# An antibody Fv against a helical secreted protein

A lone tryptophan sits on a helical face of this target, a putative secreted protein from Enterobacterales, among glutamines, charged side chains and a patch of leucines. The binder is an antibody Fv with heavy and light chains.

Target sequence: MGKQQTLLKQAQQAWIALRDADCAFLASGAEGGSMQPMLVSQCMTDKSVERESLLASLLQCEDGDQSCPLPPAN

Starting design: VH: EVQLVQSGAEVKKPGSSVKVSCKASGYTSRFYFISWVRQAPGQGLEWMGEIFMFILLEYYAQKFQGRVTITADESTSTAYMELSSLRSEDTAVYYCARSLLDNLGVFDYWGQGTLVTVSS VL: NFMLTQPHSVSESPGKTVTISCTRSSGSIGSSLVQWYQQRPGSAPTTVIYRNNQRPSGVPDRFSGSIDSSSNSASLTISGLKTEDEADYYCQSGDYSITIYVFGGGTKLTVL

The predicted pose of the binder on its target:
């Protein structure tokens, strides 16, 4: 059974909820205006880049690093 | 434009195996899953399993554990589903479908489907 | 593990409104997100609603989704029915804690 995969999905589900709430809040000053969808879209992109960078770092774990949750790539 | 293109129809004998491919193109994100979903004639959709294309971690529906193997070649953005010990009830259209890591469990693009017919 | 139950068929006249239900057998409908897919004969499914009530780009706003906790169900509502809406419709949900995805049995929509 893929416990690491399940934990990753649970973490990702929580992150999606946080991302959406943060971006709604951060764009709230433009509520009802034509700029609001663009501000939300930019926020979503910025948050996704940050998250992807974290996940990508998990491929650079050295052998024997017990703080790394994924098996080595390759 | 995101596209998922699957390999062609197959006719197989009981007891054999089939391997279906799904090539993904047109991406804006590299963090995605490919799921496999089948549909027997006149029946509904049934999820079989998935693979996280980024790190090649796979998960299988319990019903198919031990008979299905999902693999991928990241360099060609191609996922594969192999089903072994085929029976007549495995006759179905097999679809691949994408879900983004940022939108878990939402199958936003589907392949065209691959008909696998199991007959004696 | 749970099941999603849909009516086998529904029908309605052009211009009217139809609602397709999706009832969860155990656990709360609100514990995970619900998607809706449209499938025309001979074609792959396409997404018409995701995350309970969101429309993908290109899906007309006459398609909407909702959740009803009291009946433990999700609903797909199609207003201003058109003949091209005639298709099979599937709800789908999951339980990410045990990594399973479940489809409803499907509903054939006839527009006449």
């Amino acid at each position: 059974m893929g416990k690491q995969q399940t934990l990753l999905k649970q973490a990702q589900q929580a992150w999606i909820a946080l991302r959406d709430a943060d971006c709604a809040f951060l764009a709230s000053g433009a509520e009802g205006g034509s700029m609001q969808p663009m501000l939300v879209s930019q926020c979503m992109t910025d948050k996704s880049v940050e998250r992807e960078s974290l996940l990508a770092s998990l491929l650079q774990c050295e052998d024997g690093d017990q703080s790394c949750p994924l098996p080595p790539a390759n | 434009e995101v596209q998922l293109v699957q390999s062609g129809a197959e006719v197989k004998k009981p007891g054999s195996s089939v391997k279906v491919s799904c090539k993904a193109s047109g991406y804006t994100s590299r963090f995605y899953f490919i799921s496999w979903v089948r549909q027997a004639p006149g029946q509904g959709l049934e999820w079989m399993g998935e693979i996280f294309m980024f790190i090649l971690l796979e998960y299988y529906a319990q019903k198919f554990q031990g008979r299905v193997t999902i693999t991928a070649d990241e360099s060609t953005s191609t996922a594969y589903m192999e089903l072994s010990s085929l029976r007549s009830e495995d006759t179905a259209v097999y679809y691949c479908a994408r879900s983004l890591l940022d939108n878990l469990g939402v199958f936003d693009y589907w392949g065209q489907g691959t008909l696998v017919t199991v007959s004696s | 593990n749970f099941m999603l139950t849909q009516p086998h068929s529904v029908s309605e006249s052009p211009g009217k409104t139809v609602t397709i239900s999706c009832t969860r057998s155990s656990g709360s409908i609100g514990s995970s997100l619900v998607q809706w897919y449209q499938q025309r004969p001979g074609s792959a499914p396409t997404t018409v609603i995701y995350r309970n009530n969101q429309r993908p780009s290109g899906v007309p706003d006459r398609f909407s989704g909702s959740i009803d906790s009291s009946s433990n169900s999700a609903s797909l509502t199609i207003s201003g029915l058109k003949t091209e809406d005639e298709a099979d419709y599937y709800c789908q949900s999951g339980d990410y804690s045990i990594t399973i995805y479940v489809f409803g049995g499907g509903t054939k929509l006839t527009v006449l």

Every structure and binding outcome here is predicted, and none is measured. Numbering is sequential along each chain, and binder residues are marked heavy or light. Each step mutates the parent sequence, meaning the best design so far, and is compared with it.

## CDR-H3 and the edge of CDR-H2

Q: In step 1, what does heavy Leu101Lys do in CDR-H3?

A: Predicted binding is weaker. The leucine lies against target Gln12 and Leu55, and its backbone hydrogen-bonds to that glutamine. The variant cannot be placed reliably, but a charge probably suits this partly hydrophobic spot poorly.

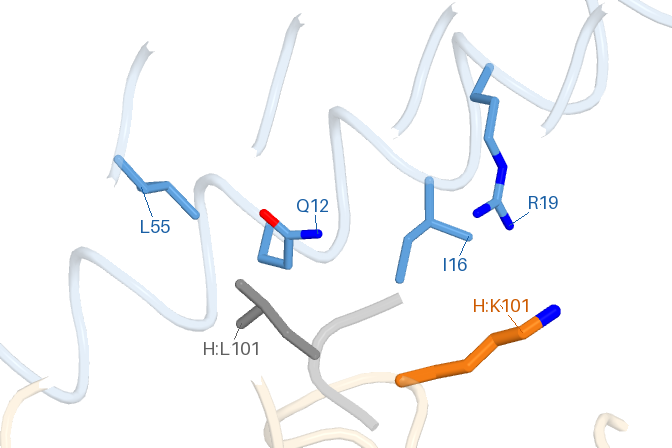
Heavy Leu101Lys is overlaid on the parent pose, with the old side chain gray, the new one orange, and target Gln12, Ile16, Arg19 and Leu55 blue. Dashes in these pictures mark polar contacts in a single prediction; only those that persist from model to model count as bonds in the text.

Q: How does step 2, heavy Glu58Asp/Leu104Gly, fare?

A: It is predicted to impair binding, and its pose is uncertain. Heavy Glu58 in CDR-H2 only grazes target Gln5, whereas heavy Leu104 in CDR-H3 covers target Lys9, Gln12 and Gln13. Losing that packing is the likelier cause, though neither mutation is tested alone.

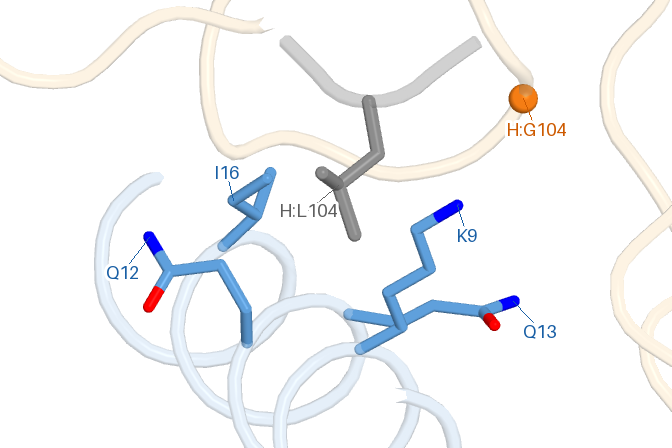
Heavy Leu104Gly is overlaid on the parent pose near target Lys9, Gln12, Gln13 and Ile16.

Q: What follows from heavy Asp102Ala/Asn103Leu in step 3?

A: Weaker binding is predicted, again without a dependable pose. Heavy Asp102 hydrogen-bonds to target Gln12 and Ser48 and rests on target Trp15, while heavy Asn103 just brushes target Ile16. Alanine cannot make side-chain hydrogen bonds, which may contribute, but the leucine could also be responsible.

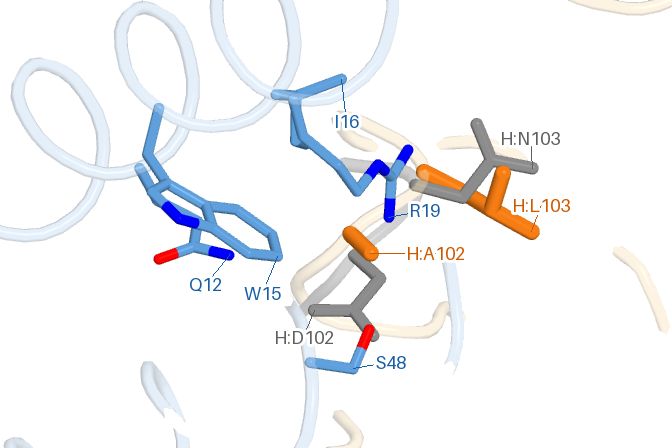
Heavy Asp102Ala/Asn103Leu is overlaid on the parent pose beside target Gln12, Trp15, Ile16, Arg19 and Ser48.

Q: What does heavy Glu58Thr do in step 4?

A: Predicted binding is stronger, and this becomes the parent sequence. A glancing contact with target Gln5 becomes a backbone hydrogen bond. Next door, heavy Tyr59 gains a hydrogen bond to that glutamine's backbone and leans on target Lys9. An uncharged residue may let the loop settle closer.

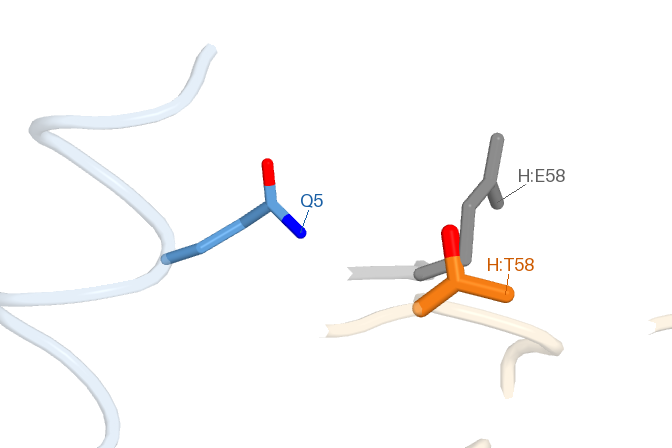
Heavy Glu58Thr is shown with target Gln5.

Q: And heavy Asp102Asn/Asn103Tyr in step 5?

A: The pair is predicted to impair binding. Heavy Asn102 keeps the contacts with target Trp15 and Arg19, loses target Ser48, and hydrogen-bonds to target Gln12 and Glu52, removing a nearby like-charge pairing. Heavy Tyr103 hardly reaches the target. These contacts do not clearly explain the decline.

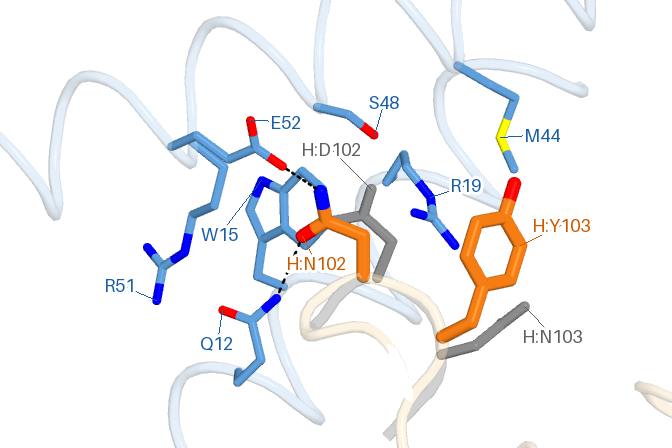
Heavy Asp102Asn/Asn103Tyr appears among target Gln12, Trp15, Arg19, Met44, Ser48 and Glu52.

## The light-chain side

Q: Step 6 combines heavy Thr58Gln with light Tyr96Phe in CDR-L3. What happens?

A: Predicted binding is about the same, so the parent sequence stays. Glutamine keeps the backbone hydrogen bond to target Gln5, suggesting that threonine itself is not required. Phenylalanine still meets target Gln13 and also reaches target Lys9.

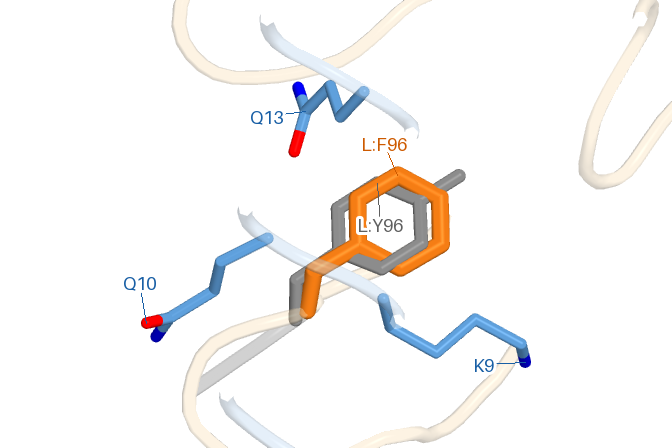
Light Tyr96Phe is shown with target Lys9, Gln10 and Gln13.

Q: What is the effect of light Tyr101Gly, also in CDR-L3, in step 7?

A: Predicted binding weakens. The tyrosine's hydrogen bond to target Lys9 disappears, and heavy Leu104 loses touch with target Ile16. The ring may both cradle the lysine and brace CDR-H3, which glycine cannot do.

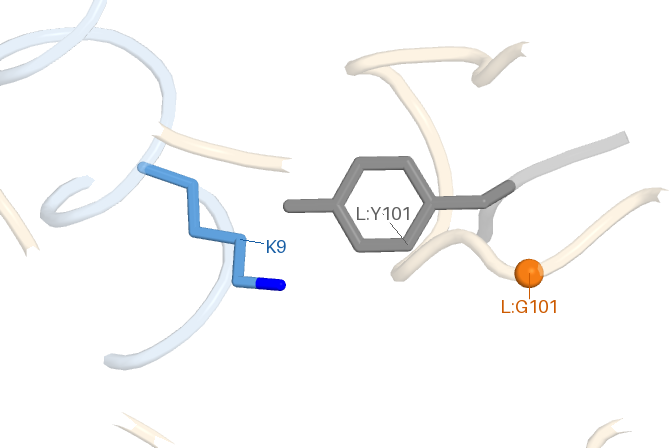
Light Tyr101Gly is shown with target Lys9.

Q: How about light Leu33His, in CDR-L1, in step 8?

A: Predicted binding is essentially unchanged. Neither side chain makes lasting contact with the target, which probably explains the tolerance.

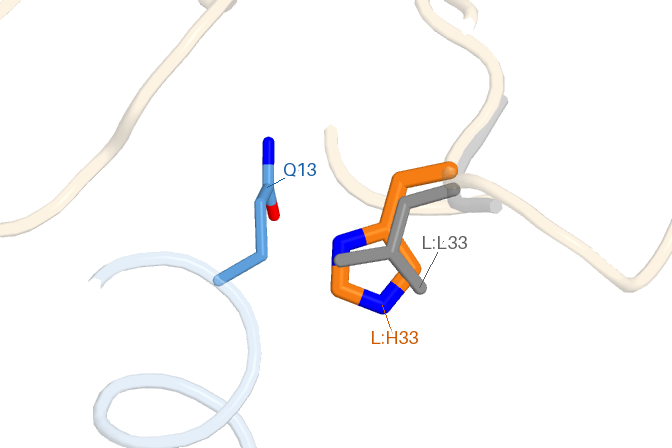
Light Leu33His is drawn with target Gln13.

Q: What does light Leu33Tyr/Thr99Ile do in step 9?

A: It leaves predicted binding level and is not kept. The tyrosine hydrogen-bonds to target Asp20, and the isoleucine in CDR-L3 adds target Lys9 to an existing contact with target Thr6. Extra contacts need not bring a net gain, perhaps because they displace favorable interactions with water.

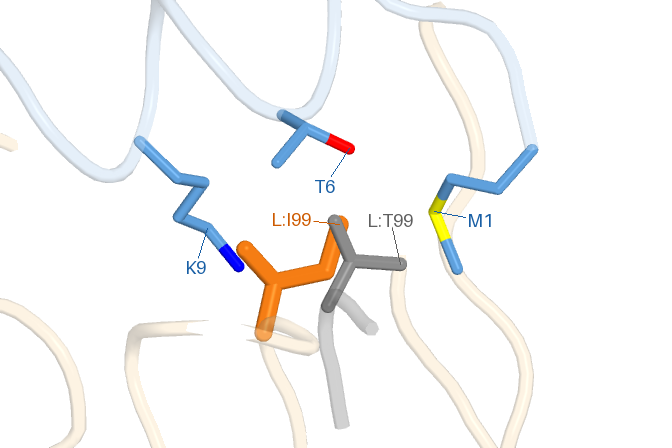
Light Thr99Ile appears with target Met1, Thr6 and Lys9.

## The leucine patch and its surroundings

Q: Step 10 makes heavy Ile55Tyr/Leu104Phe, in CDR-H2 and CDR-H3. How does it compare?

A: Predicted binding is weaker. Where isoleucine touched target Leu70, tyrosine also reaches target Leu8, Leu55, Leu58 and Leu59 and bonds to the backbone of target Leu55. The phenylalanine trades target Ile16 for Gln13. However, heavy Tyr59 loses its hydrogen bond to target Gln5 and its contact with target Lys9, and heavy Leu101 loses its bond to target Gln12. The bulkier rings may push neighbors out of position.

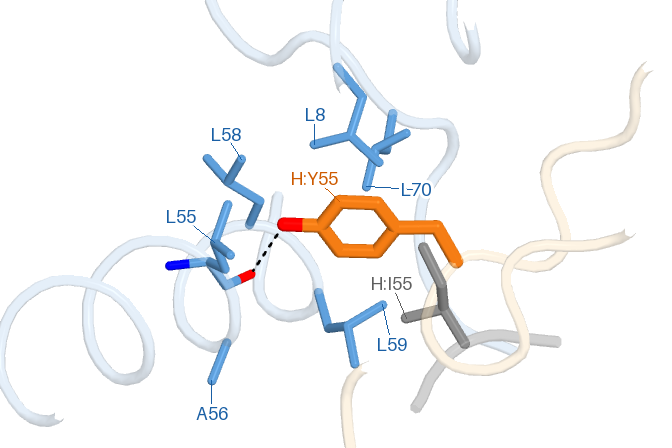
Heavy Ile55Tyr is shown among target Leu8, Leu55, Ala56, Leu58, Leu59 and Leu70.

Q: What comes of heavy Phe31Gly/Leu57Met in step 11?

A: These mutations are predicted to impair binding. Heavy Phe31 in CDR-H1 lies across target Glu52 and Leu55, whereas glycine scarcely reaches the glutamate. The methionine in CDR-H2 keeps target Gln5 and adds target Leu8, probably too little to offset the missing ring.

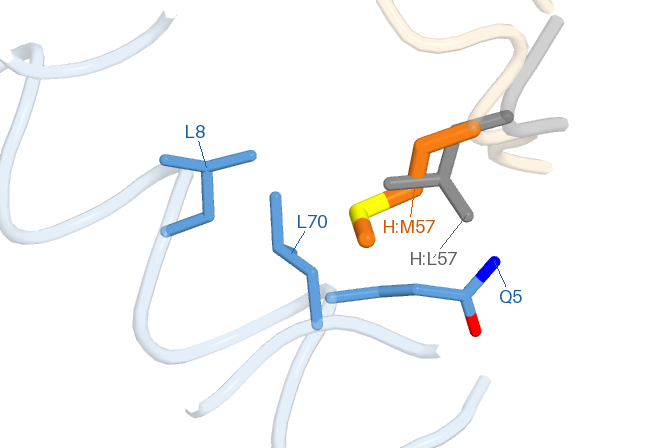
Heavy Leu57Met is drawn with target Gln5, Leu8 and Leu70.

Q: Step 12 pairs heavy Phe33Asp, in CDR-H1, with light Tyr96Asp. What results?

A: Predicted binding hardly moves, and the parent sequence stands. The rings touched target Lys9 and Gln13 respectively, and neither aspartate holds a contact. Heavy Glu50 and Phe52 now press against target Lys9 as heavy Tyr59 leaves it, so neighbors may compensate.

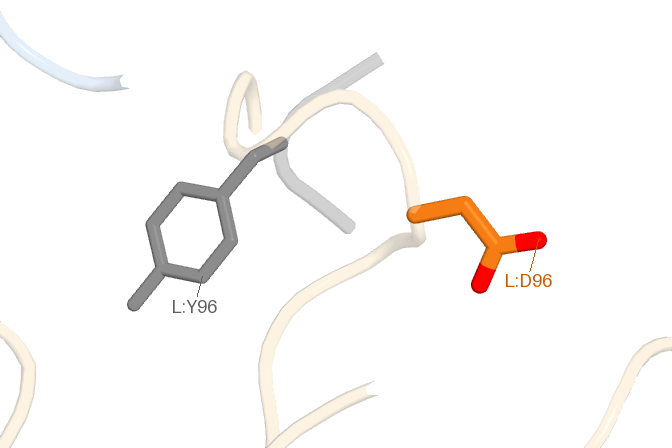
Light Tyr96Asp is shown with the old binder overlaid on the new pose and no target residue near enough to draw.

Q: What does heavy Ile55Lys/Leu101Phe do in step 13?

A: It is predicted to improve binding, and both mutations enter the parent sequence. Heavy Lys55 lies along target Leu59 and Leu70 and hydrogen-bonds to the backbone of target Leu70 and Pro71. Its hydrocarbon stem and polar tip seem suited to this border between helix and loop.

Heavy Phe101 keeps the backbone bond to target Gln12 and the contact with target Leu55, while spreading onto target Ser48, Arg51 and Glu52. Elsewhere, light Ser97 gains a backbone bond to target Gln10, and light Tyr101 still touches target Lys9 but loses its hydrogen bond. Neither mutation can be credited alone.

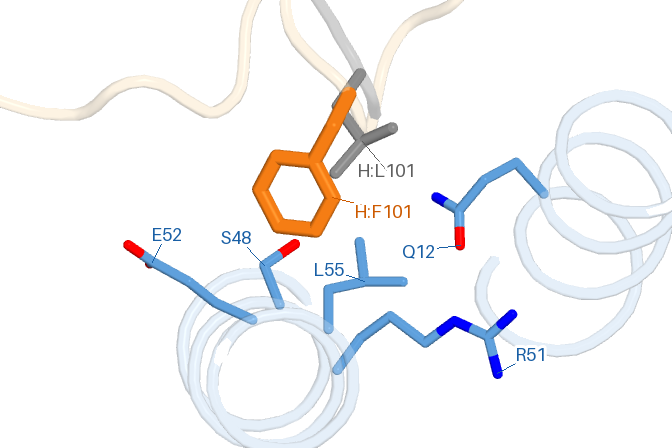
Heavy Leu101Phe appears with target Gln12, Ser48, Arg51, Glu52 and Leu55.

Q: How does heavy Phe54Ile/Asp102Met fare in step 14?

A: Predicted binding stays similar, and the pair is not kept. The isoleucine in CDR-H2 retains target Leu59 but gives up target Leu55 and Leu58. Methionine loses the aspartate's salt bridge to target Arg19 and hydrogen bond to target Ser48, yet keeps the backbone bond to that arginine and lies against target Trp15, Ser48, Arg51 and Glu52. Packing may substitute for polar contacts, or the two mutations may offset each other.

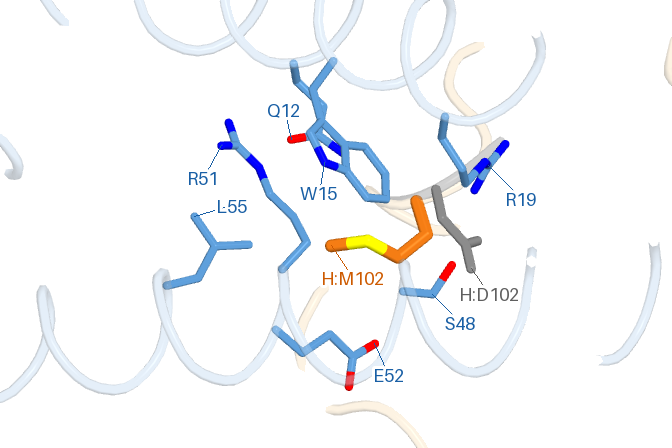
Heavy Asp102Met is shown among target Gln12, Trp15, Arg19, Ser48, Arg51, Glu52 and Leu55.

## The target's N-terminal helix

Q: In step 15, what do heavy Tyr59Val and light Ser97Lys do together?

A: Predicted binding is far weaker. Valine loses the tyrosine's packing against target Gln5 and Lys9 and its hydrogen bond to that glutamine's backbone. Along CDR-H2, heavy Phe54, Lys55 and Thr58 also lose interactions. Light Lys97 keeps the backbone bond to target Gln10, so the valine is the likelier cause, although it is not isolated.

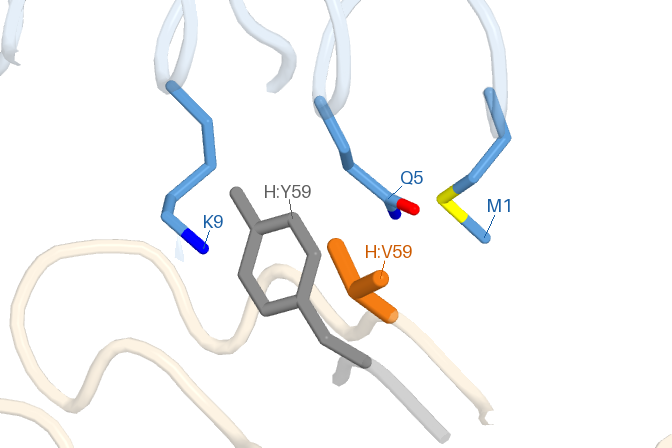
Heavy Tyr59Val is drawn with target Met1, Gln5 and Lys9.

## The whole interface

The best design carries heavy Ile55Lys/Glu58Thr/Leu101Phe, from steps 4 and 13. Its predicted binding is far stronger than the starting design's, and its interface is modelled with moderate confidence.

Final design: VH: EVQLVQSGAEVKKPGSSVKVSCKASGYTSRFYFISWVRQAPGQGLEWMGEIFMFKLLTYYAQKFQGRVTITADESTSTAYMELSSLRSEDTAVYYCARSLFDNLGVFDYWGQGTLVTVSS VL: NFMLTQPHSVSESPGKTVTISCTRSSGSIGSSLVQWYQQRPGSAPTTVIYRNNQRPSGVPDRFSGSIDSSSNSASLTISGLKTEDEADYYCQSGDYSITIYVFGGGTKLTVL

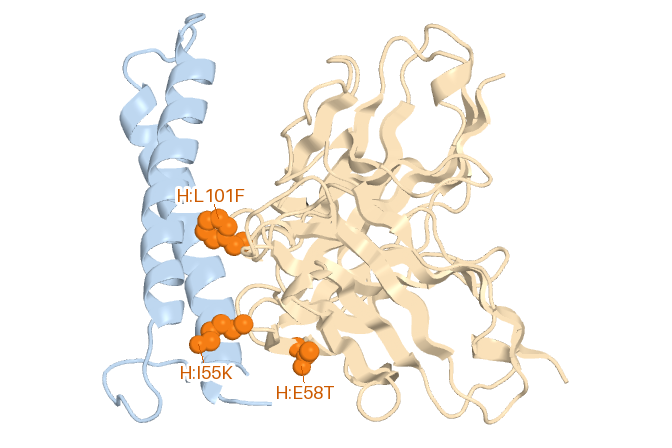
The final complex shows the target in pale blue, the binder in pale orange, and side chains that differ from the start as orange spheres.

The predictions favor an interface carried mainly by CDR-H2 and CDR-H3. Near target Gln5 and Lys9, they favor an uncharged residue at heavy 58 and tyrosines at heavy 59 and light 101. Around the target's leucine patch, they favor phenylalanine at heavy 31, and lysine at heavy 55 together with phenylalanine at heavy 101. Leucine is preferred at heavy 104, while heavy 102 appears to accept aspartate or methionine against target Trp15. Heavy 33 and light 33, 96 and 99 seem tolerant.

The predictions disfavor lysine at heavy 101 and glycine at light 101. On the less certain evidence of paired mutations, they also disfavor shrinking heavy 31, 59 or 104, replacing heavy 102 and 103 together, and placing aromatic rings at both heavy 55 and 104.